# Substitutions in a nanobody designed against GDP-mannose mannosyl hydrolase

The starting design was a 115-residue nanobody (VHH), modeled against one face of a bacterial GDP-mannose mannosyl hydrolase. Every structure and outcome reported here was predicted by computation, not measured.

Target sequence: MCSYILYENPVVGVAAVVANDRGQILLGRRNGSYRGLWCIPCGYVEYDEDVCEAIVREYKEETNLDIRLKGVFSVQSNFHNPETHTVGIWFKAEVTGGELMAQADLDQVGYFALDDLPPLAFPTDAKVIEELKDVCSKNKK

Starting nanobody: QVQLVESGGGLVQAGGSLRLSCAASGFTSSPVPNYWYRQAPGKEREWVAAIGTSGSRKEYADSVKGRFTISRDNAKNTVYLQMNSLKPEDTAVYYCYVYLGRSYWGQGTQVTVSA

Co-folded model of the target and the binder:
Amino acid sequence: MCSYILYENPVVGVAAVVANDRGQILLGRRNGSYRGLWCIPCGYVEYDEDVCEAIVREYKEETNLDIRLKGVFSVQSNFHNPETHTVGIWFKAEVTGGELMAQADLDQVGYFALDDLPPLAFPTDAKVIEELKDVCSKNKK
Amino acid sequence: QVQLVESGGGLVQAGGSLRLSCAASGFTSSPVPNYWYRQAPGKEREWVAAIGTSGSRKEYADSVKGRFTISRDNAKNTVYLQMNSLKPEDTAVYYCYVYLGRSYWGQGTQVTVSA
């Protein structure tokens, strides 16, 4: 008898690293889950949604910024929440429009130096930021 | 290598206060955000309080806001958790946590609040 196998798959998340001219990255303070802790703005990919479209949509919803993707920077597994494991894709991106405003799942937004961080919600964001520091020290940018 | 050592736990009556310390060693870089978690018997570990790199940004779980205060002394590589107006539901092992290349947890300090 053939049986249907139901897999417990991780949720796919997307995030975008946006930096200003001073090399500070944009972070947002969460107002729902992990309330009060900061993250690289992110969201979930919907079942029928392209990952690149997902992060552009999420970024607009959360920060009111329009972005252009510059490629994948990092892919990480996140096991921080035992009820919801994710695979996250962090893109590099640049702002192409909009005016910065905390919206939806965020109640504050701002640019932070990579060595002067607020408390972060996710160890995966901390790892991505360490990777950004490593690239900056090698490339002098 | 990074090591985290918690201290200051103990037995206290409801309404009392305790001050926890987390002393860090093995750092070769600038300070990083620091976190307090707790785990009661039979429950999942939960976040309690967090402090940013400089100490100016502090965040608290709703269950402890107004009662707990986090602070840090970067010259001593130490983070503190001042716990006031303690309740029996605050009874737990309290853990210090940082991410620096990987996750580091202290071994924990027991806080027991009697009715």

Residues are numbered sequentially along each chain, not by an antibody scheme. The nanobody's CDR1 and CDR2 met a target loop: P33, Y35 and A50 surrounded target P119, Y35 hydrogen-bonded to the backbone of target L120, and T53 touched target D116 and hydrogen-bonded to the backbone of target L117. Nearby, binder R57 lay against target F112 and P118, E59 formed a salt bridge with target R29, and framework W47 rested on target L37. In CDR3, Y99 lay along the target's helical residues P123, A126, K127 and E130, and the backbone of G101 hydrogen-bonded to that same glutamate.

## 1. G101->S

The prediction for G101->S was a probable large loss in affinity. The backbone of binder G101 had hydrogen-bonded to target E130, but the serine variant could not be placed reliably. Glycine allows backbone angles that other residues disfavor, and CDR3 may have needed that freedom. The starting design was kept.

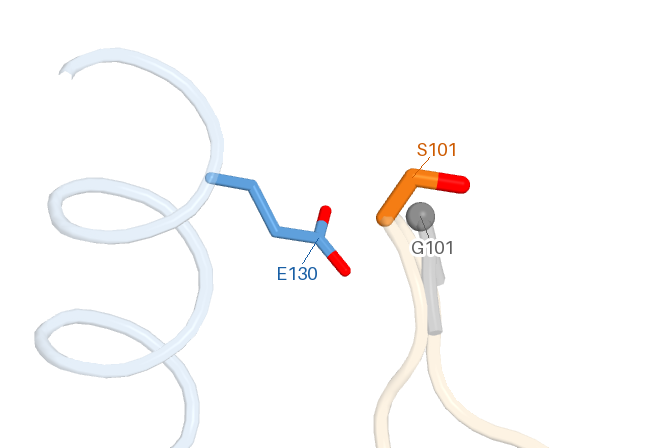
G101->S laid onto the earlier design's pose near target E130, with the old side chain gray, the new one orange and target residues blue. Throughout, dashed lines are the polar contacts of just the one model drawn; a bond that most other predictions lack is treated as absent in the text.

## 2. T53->R + E59->K + Y97->E

The T53->R + E59->K + Y97->E substitutions were predicted to compromise affinity severely. No dependable binding arrangement emerged. Lysine at binder position 59 would replace the salt bridge to target R29 with like charges, while arginine might crowd the backbone pairing with target L117. Y97 had only grazed target P123. The individual effects could not be separated.

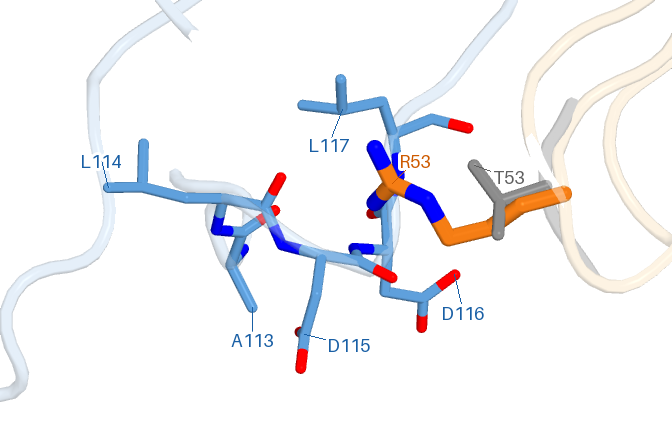
T53->R laid onto the earlier design's pose beside target D115, D116 and L117.

## 3. Y97->L

If tested, Y97->L would be expected to fall behind the starting design. Leucine lost the tyrosine's faint contact with target P123, and binder Y99 also lost its packing against target K127 and E130. Y97 may therefore have helped mainly by holding CDR3 in position.

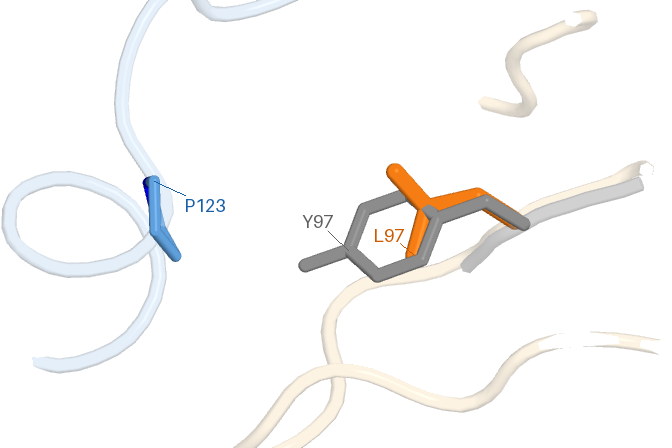
Y97->L near target P123.

## 4. R57->Y + S103->D

Modeling suggested that, upon R57->Y + S103->D, the binder retained about the same affinity. The tyrosine kept the contacts with target F112 and P118 and added W38, while the aspartate only brushed target H80 and P123. Elsewhere, binder E59 lost its salt bridge and Y99 lost contact with target P123. Gains and losses may have canceled, and neither substitution was carried forward.

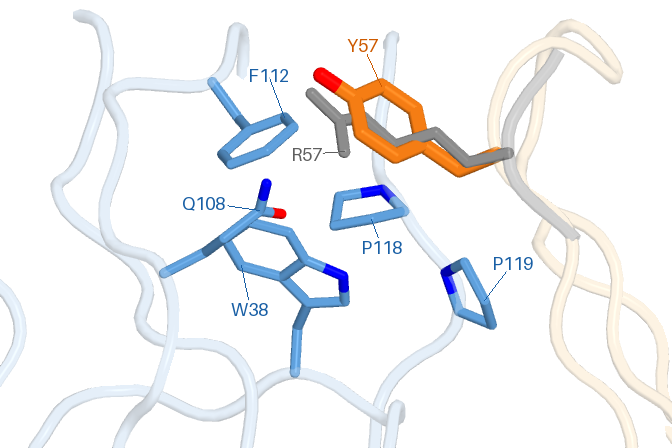
R57->Y among target W38, Q108, F112, P118 and P119.

## 5. Y35->V + T53->R + L100->P

For Y35->V + T53->R + L100->P, the computed outcome was a probable steep drop in affinity. The variant's placement was uncertain. Valine could neither match the reach of Y35 over target P119 nor hydrogen-bond to L120. Arginine again added bulk beside target L117, and proline, replacing a leucine that had skimmed target E130, could have distorted CDR3. Any of these might have contributed.

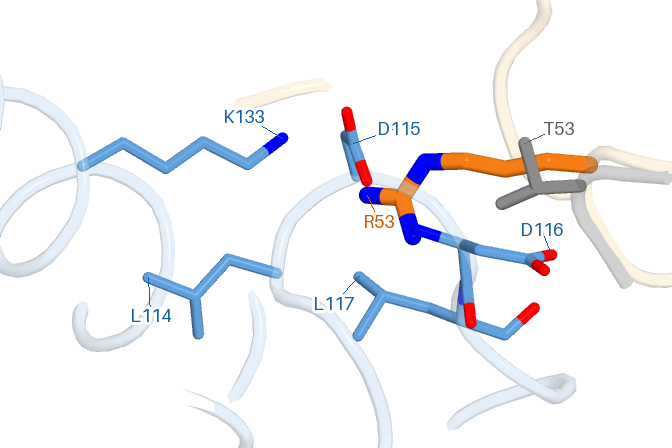
T53->R laid onto the earlier design's pose near target D115, D116, L117 and K133.

## 6. Y99->L

The Y99->L substitution was predicted to weaken binding greatly. The tyrosine had spanned target P123, A126, K127 and E130, whereas leucine yielded no trustworthy pose. A broad ring can cover both small nonpolar residues and the carbon stems of charged ones, so hydrophobicity alone was apparently no replacement.

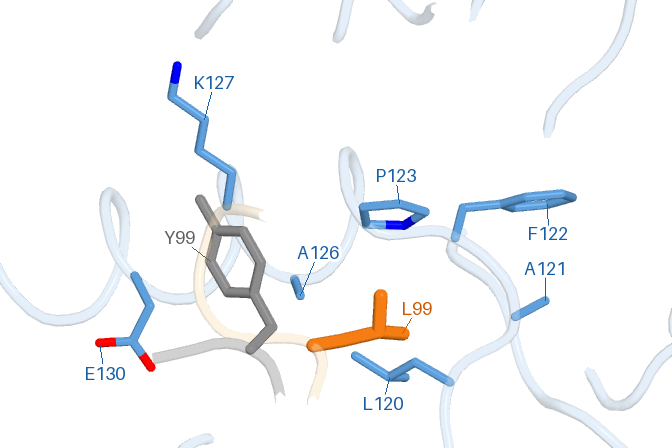
Y99->L beside target P123, A126, K127 and E130.

## 7. G55->S

In a test, G55->S would be expected to come out ahead of the starting design. Neither residue made lasting contact with the target. However, binder E59 gained a hydrogen bond to target W38 and packing against P119, while binder P33 lost its contact with that proline. Serine may have acted indirectly by restricting CDR2's shape. This variant became the best design so far.

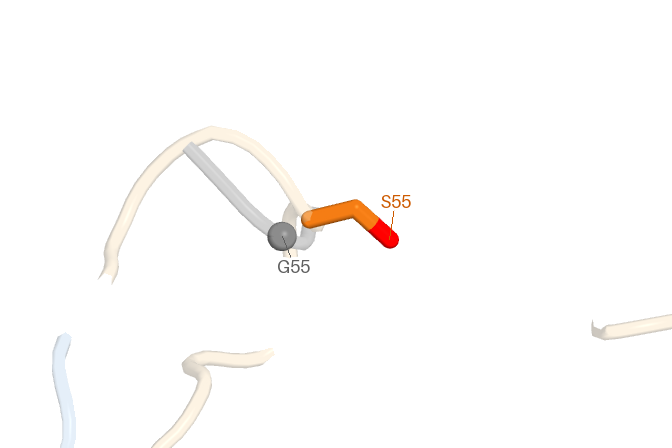
G55->S, with no target residue close enough to be drawn.

## 8. A50->I + G101->Y

Modeling suggested that, upon A50->I + G101->Y, the binder lost much of its affinity. The complex could not be modeled with confidence. Alanine had fitted against target P119, where isoleucine may have been too large. The variant also removed the glycine that bonded to target E130, and since even serine had fared poorly there, A50->I could not be judged separately.

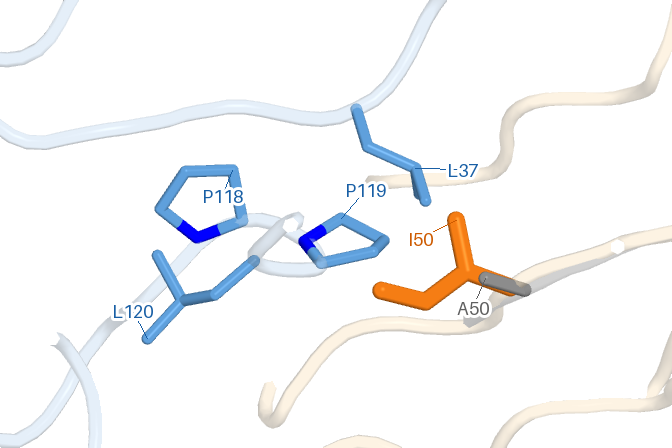
A50->I laid onto the earlier design's pose near target L37, P118, P119 and L120.

## 9. Y35->N + T53->D

The forecast for Y35->N + T53->D was a probable major loss in affinity. No convincing pose was found. Asparagine lacked the ring that had covered target P119 and L120, and aspartate would bring negative charge close to target D115 and D116. Either change was a plausible cause.

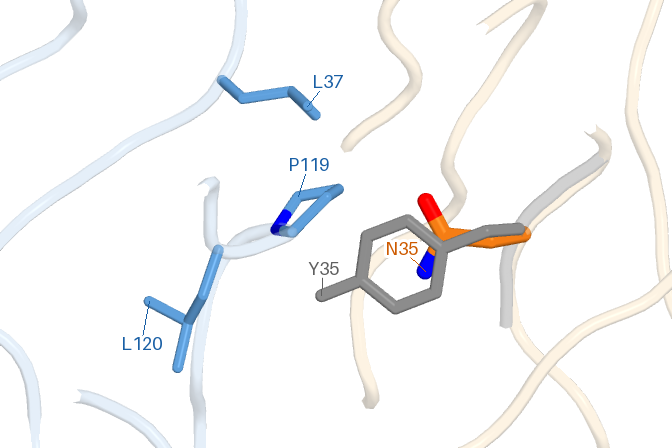
Y35->N laid onto the earlier design's pose near target L37, P119 and L120.

## 10. Y99->V + L100->F + S103->P

The Y99->V + L100->F + S103->P substitutions were predicted to reduce affinity. Valine retained target P123 and A126 but did not reach K127 or E130. Phenylalanine lost the leucine's light touch on that glutamate, and the hydrogen bond from binder G101 disappeared. Proline sat more closely against target P123 than serine had, which might explain why this variant fared less badly than Y99->L.

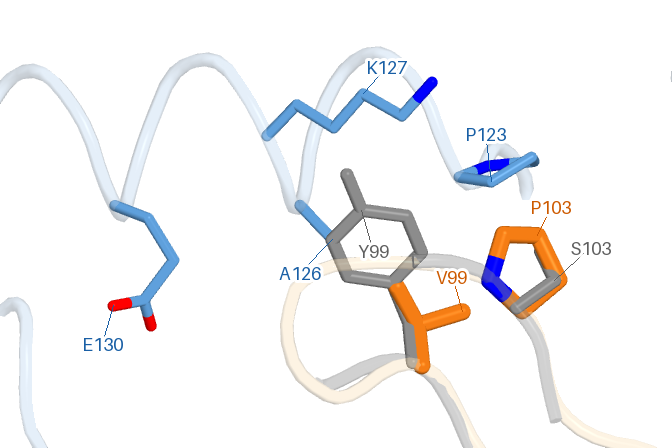
Y99->V and S103->P beside target P123, A126, K127 and E130.

## 11. S55->G + R57->W + K58->T

If tested, S55->G + R57->W + K58->T should trail the best design so far, according to the model. Tryptophan added packing with target W38 but gave up a salt bridge that R57 had by then formed with target D116. Positions 55 and 58 made no persistent target contact before or after. Binder P33 regained target P119 and S54 bonded to target D116, but binder E59 lost W38 and P119. This largely reversed the changes seen with G55->S, so the tryptophan was not necessarily responsible.

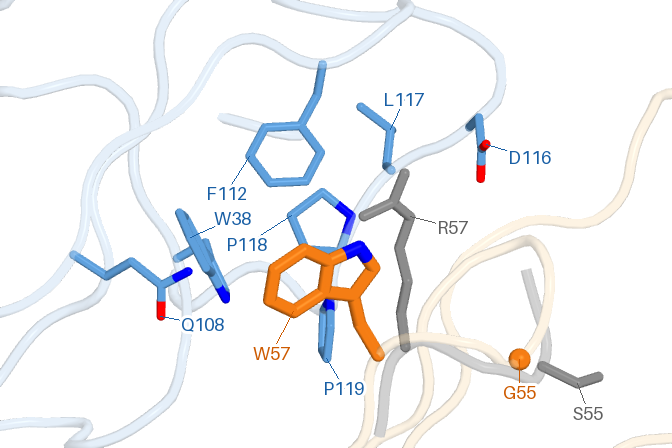
R57->W and S55->G, shown with target W38, F112, D116 and P118.

## 12. S54->L

Modeling suggested that, upon S54->L, the binder's affinity fell sharply. Serine had made only glancing contact with target D116 and L117, whereas leucine lay against D116 and hydrogen-bonded to it through its backbone. These added contacts did not explain the loss. A nonpolar side chain may simply have been unsuited to this acidic stretch.

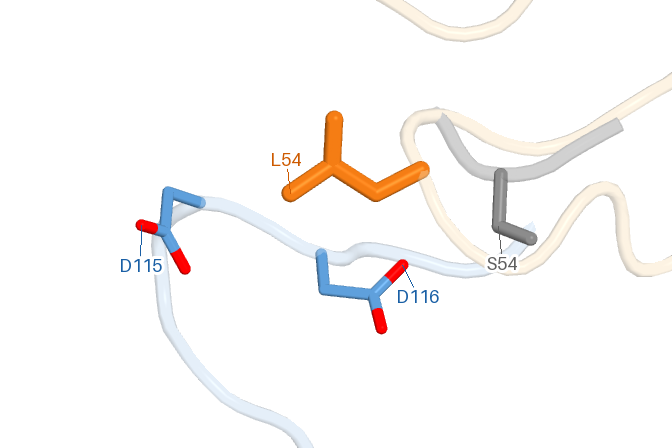
S54->L beside target D115 and D116.

## 13. A50->V + E59->N

The prediction for A50->V + E59->N was probably a much lower affinity. The variant had no reliable position on the target. Binder E59 had paired with target R29, hydrogen-bonded to W38 and touched G36 and P119, but the shorter, neutral asparagine could not form a salt bridge. Valine may also have crowded target P119.

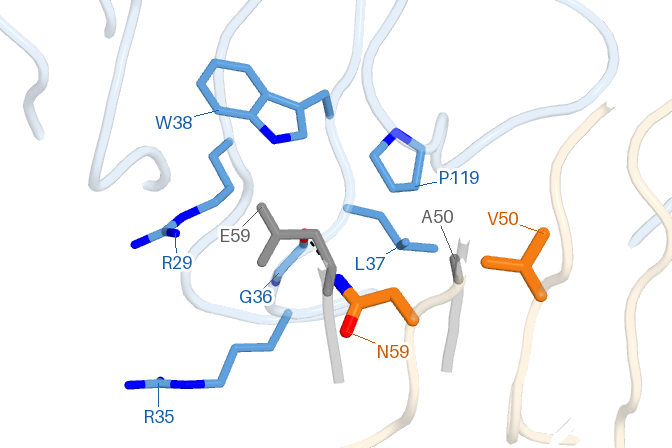
E59->N and A50->V near target R29, G36, W38 and P119.

## 14. L100->Y + S103->E

The L100->Y + S103->E substitutions were predicted to boost affinity. Tyrosine only skimmed target E130, as leucine had, while glutamate turned a marginal contact with target P123 into packing. Its longer side chain may have supplied the necessary reach, although neither change was tested alone. Both joined S55 in the best design so far.

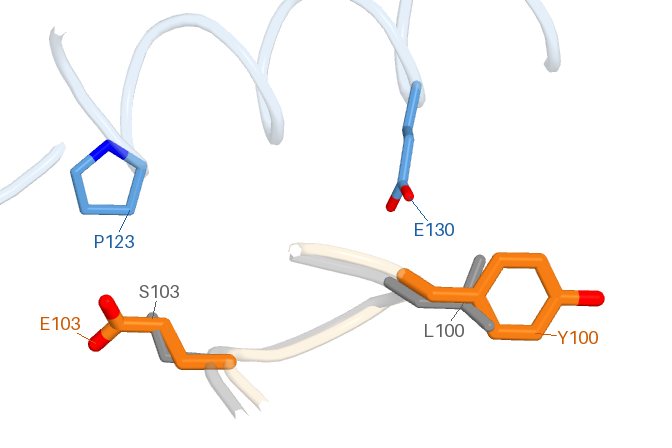
S103->E and L100->Y near target P123 and E130.

## 15. P31->T + T53->S + S56->G

If tested, P31->T + T53->S + S56->G would be expected to surpass the best design so far. Serine kept the hydrogen bonds to the target L117 backbone but gave up threonine's packing against D115, D116 and L117. Binder S54 now bonded to the backbone of target D115 and lay against D116, and the S55 backbone also bonded to D116, although R57 lost its salt bridge there.

The new T31 brushed target K133, and position 56 remained without a stable contact. The smaller residues may have let CDR2 settle along the target loop, but no single substitution could be credited. All three were carried forward.

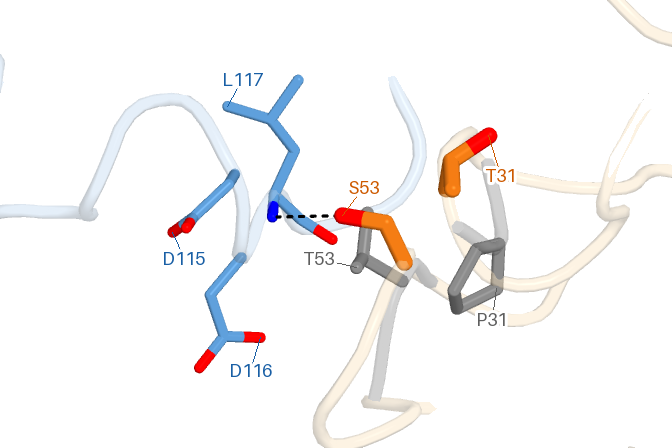
T53->S and P31->T, shown with target D115, D116 and L117.

## 16. S53->Y + S54->T

Modeling suggested that, upon S53->Y + S54->T, the binder lost a great deal of affinity. Tyrosine kept the backbone pairing with target L117, added packing along D115 to L117 and bonded to K133, but lost the serine's side-chain bond to L117. Threonine lost the bond to target D115 and scarcely reached D116. The extra bulk apparently did not compensate for this polar fit.

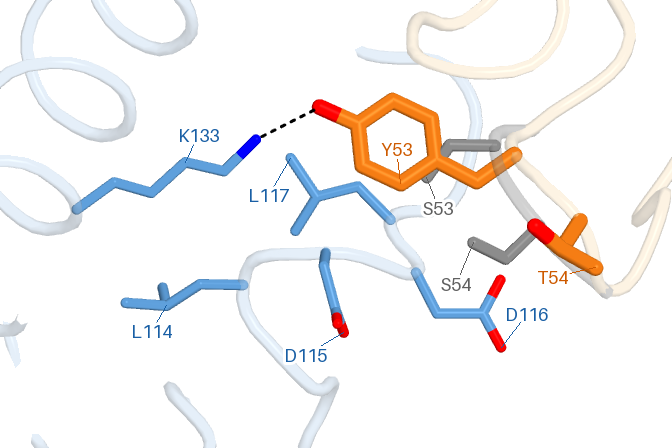
S53->Y and S54->T near target D115, D116, L117 and K133.

## 17. Y35->S + Y100->L

For Y35->S + Y100->L, the computed outcome was a probable loss in affinity. Serine lost both the packing against target P119 and L120 and the hydrogen bond to the latter's backbone. Leucine grazed target E130 much as tyrosine had. The contacts pointed to position 35, although the variant also undid part of an earlier gain. It was not kept.

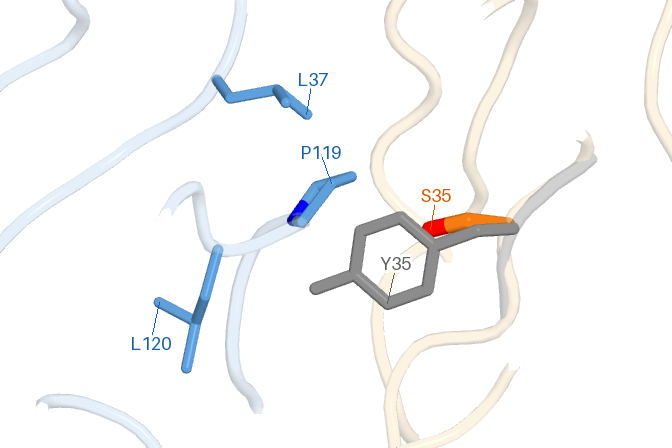
Y35->S near target L37, P119 and L120.

## The final design and the target's preferences

The best design overall came from variant 15 and carried P31->T + T53->S + G55->S + S56->G + L100->Y + S103->E. It was predicted to bind far better than the starting design, with a confidently modeled interface.

Final nanobody: QVQLVESGGGLVQAGGSLRLSCAASGFTSSTVPNYWYRQAPGKEREWVAAIGSSSGRKEYADSVKGRFTISRDNAKNTVYLQMNSLKPEDTAVYYCYVYYGREYWGQGTQVTVSA

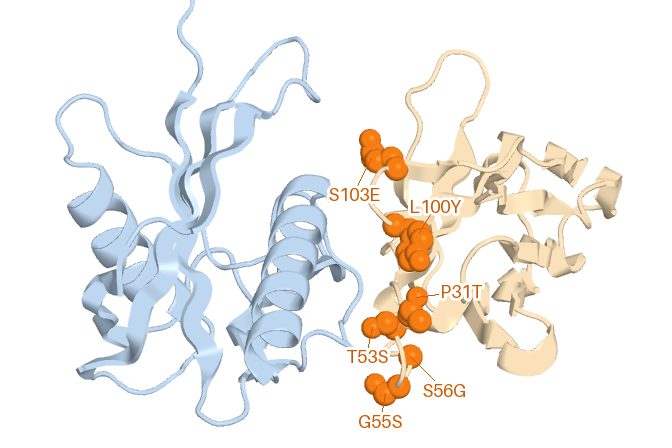
The final complex, with the target pale blue, the binder pale orange and side chains that differ from the start as orange spheres.

The predictions favored keeping two binder tyrosines: Y35 against target P119 and L120, and Y99 along the helical surface from P123 to E130. CDR3 also did best with Y97 retained, glycine at 101 to present its backbone to target E130, and Y100 together with E103, which reached target P123. Around target P119, the favored design kept P33 and a small A50, though larger residues at 50 were tried only in combination.

Along target D115 to L117, the models favored small hydrogen-bonding residues, with serines at binder positions 53 to 55 followed by glycine. Binder E59 supplied a negative charge for target R29 and a hydrogen bond to W38, while in the final model framework D62 paired with target R35 and W47 rested on G36 and L37. Position 57 suited a long or aromatic side chain over target W38, F112 and P118, with no evident advantage over arginine, which finally also bonded to Q108.

The predictions argued against shrinking Y35 or Y99, giving position 101 a side chain, removing the negative charge at 59, or putting bulky or charged residues at 53 and bulkier ones at 54, although several of these changes were seen only alongside others.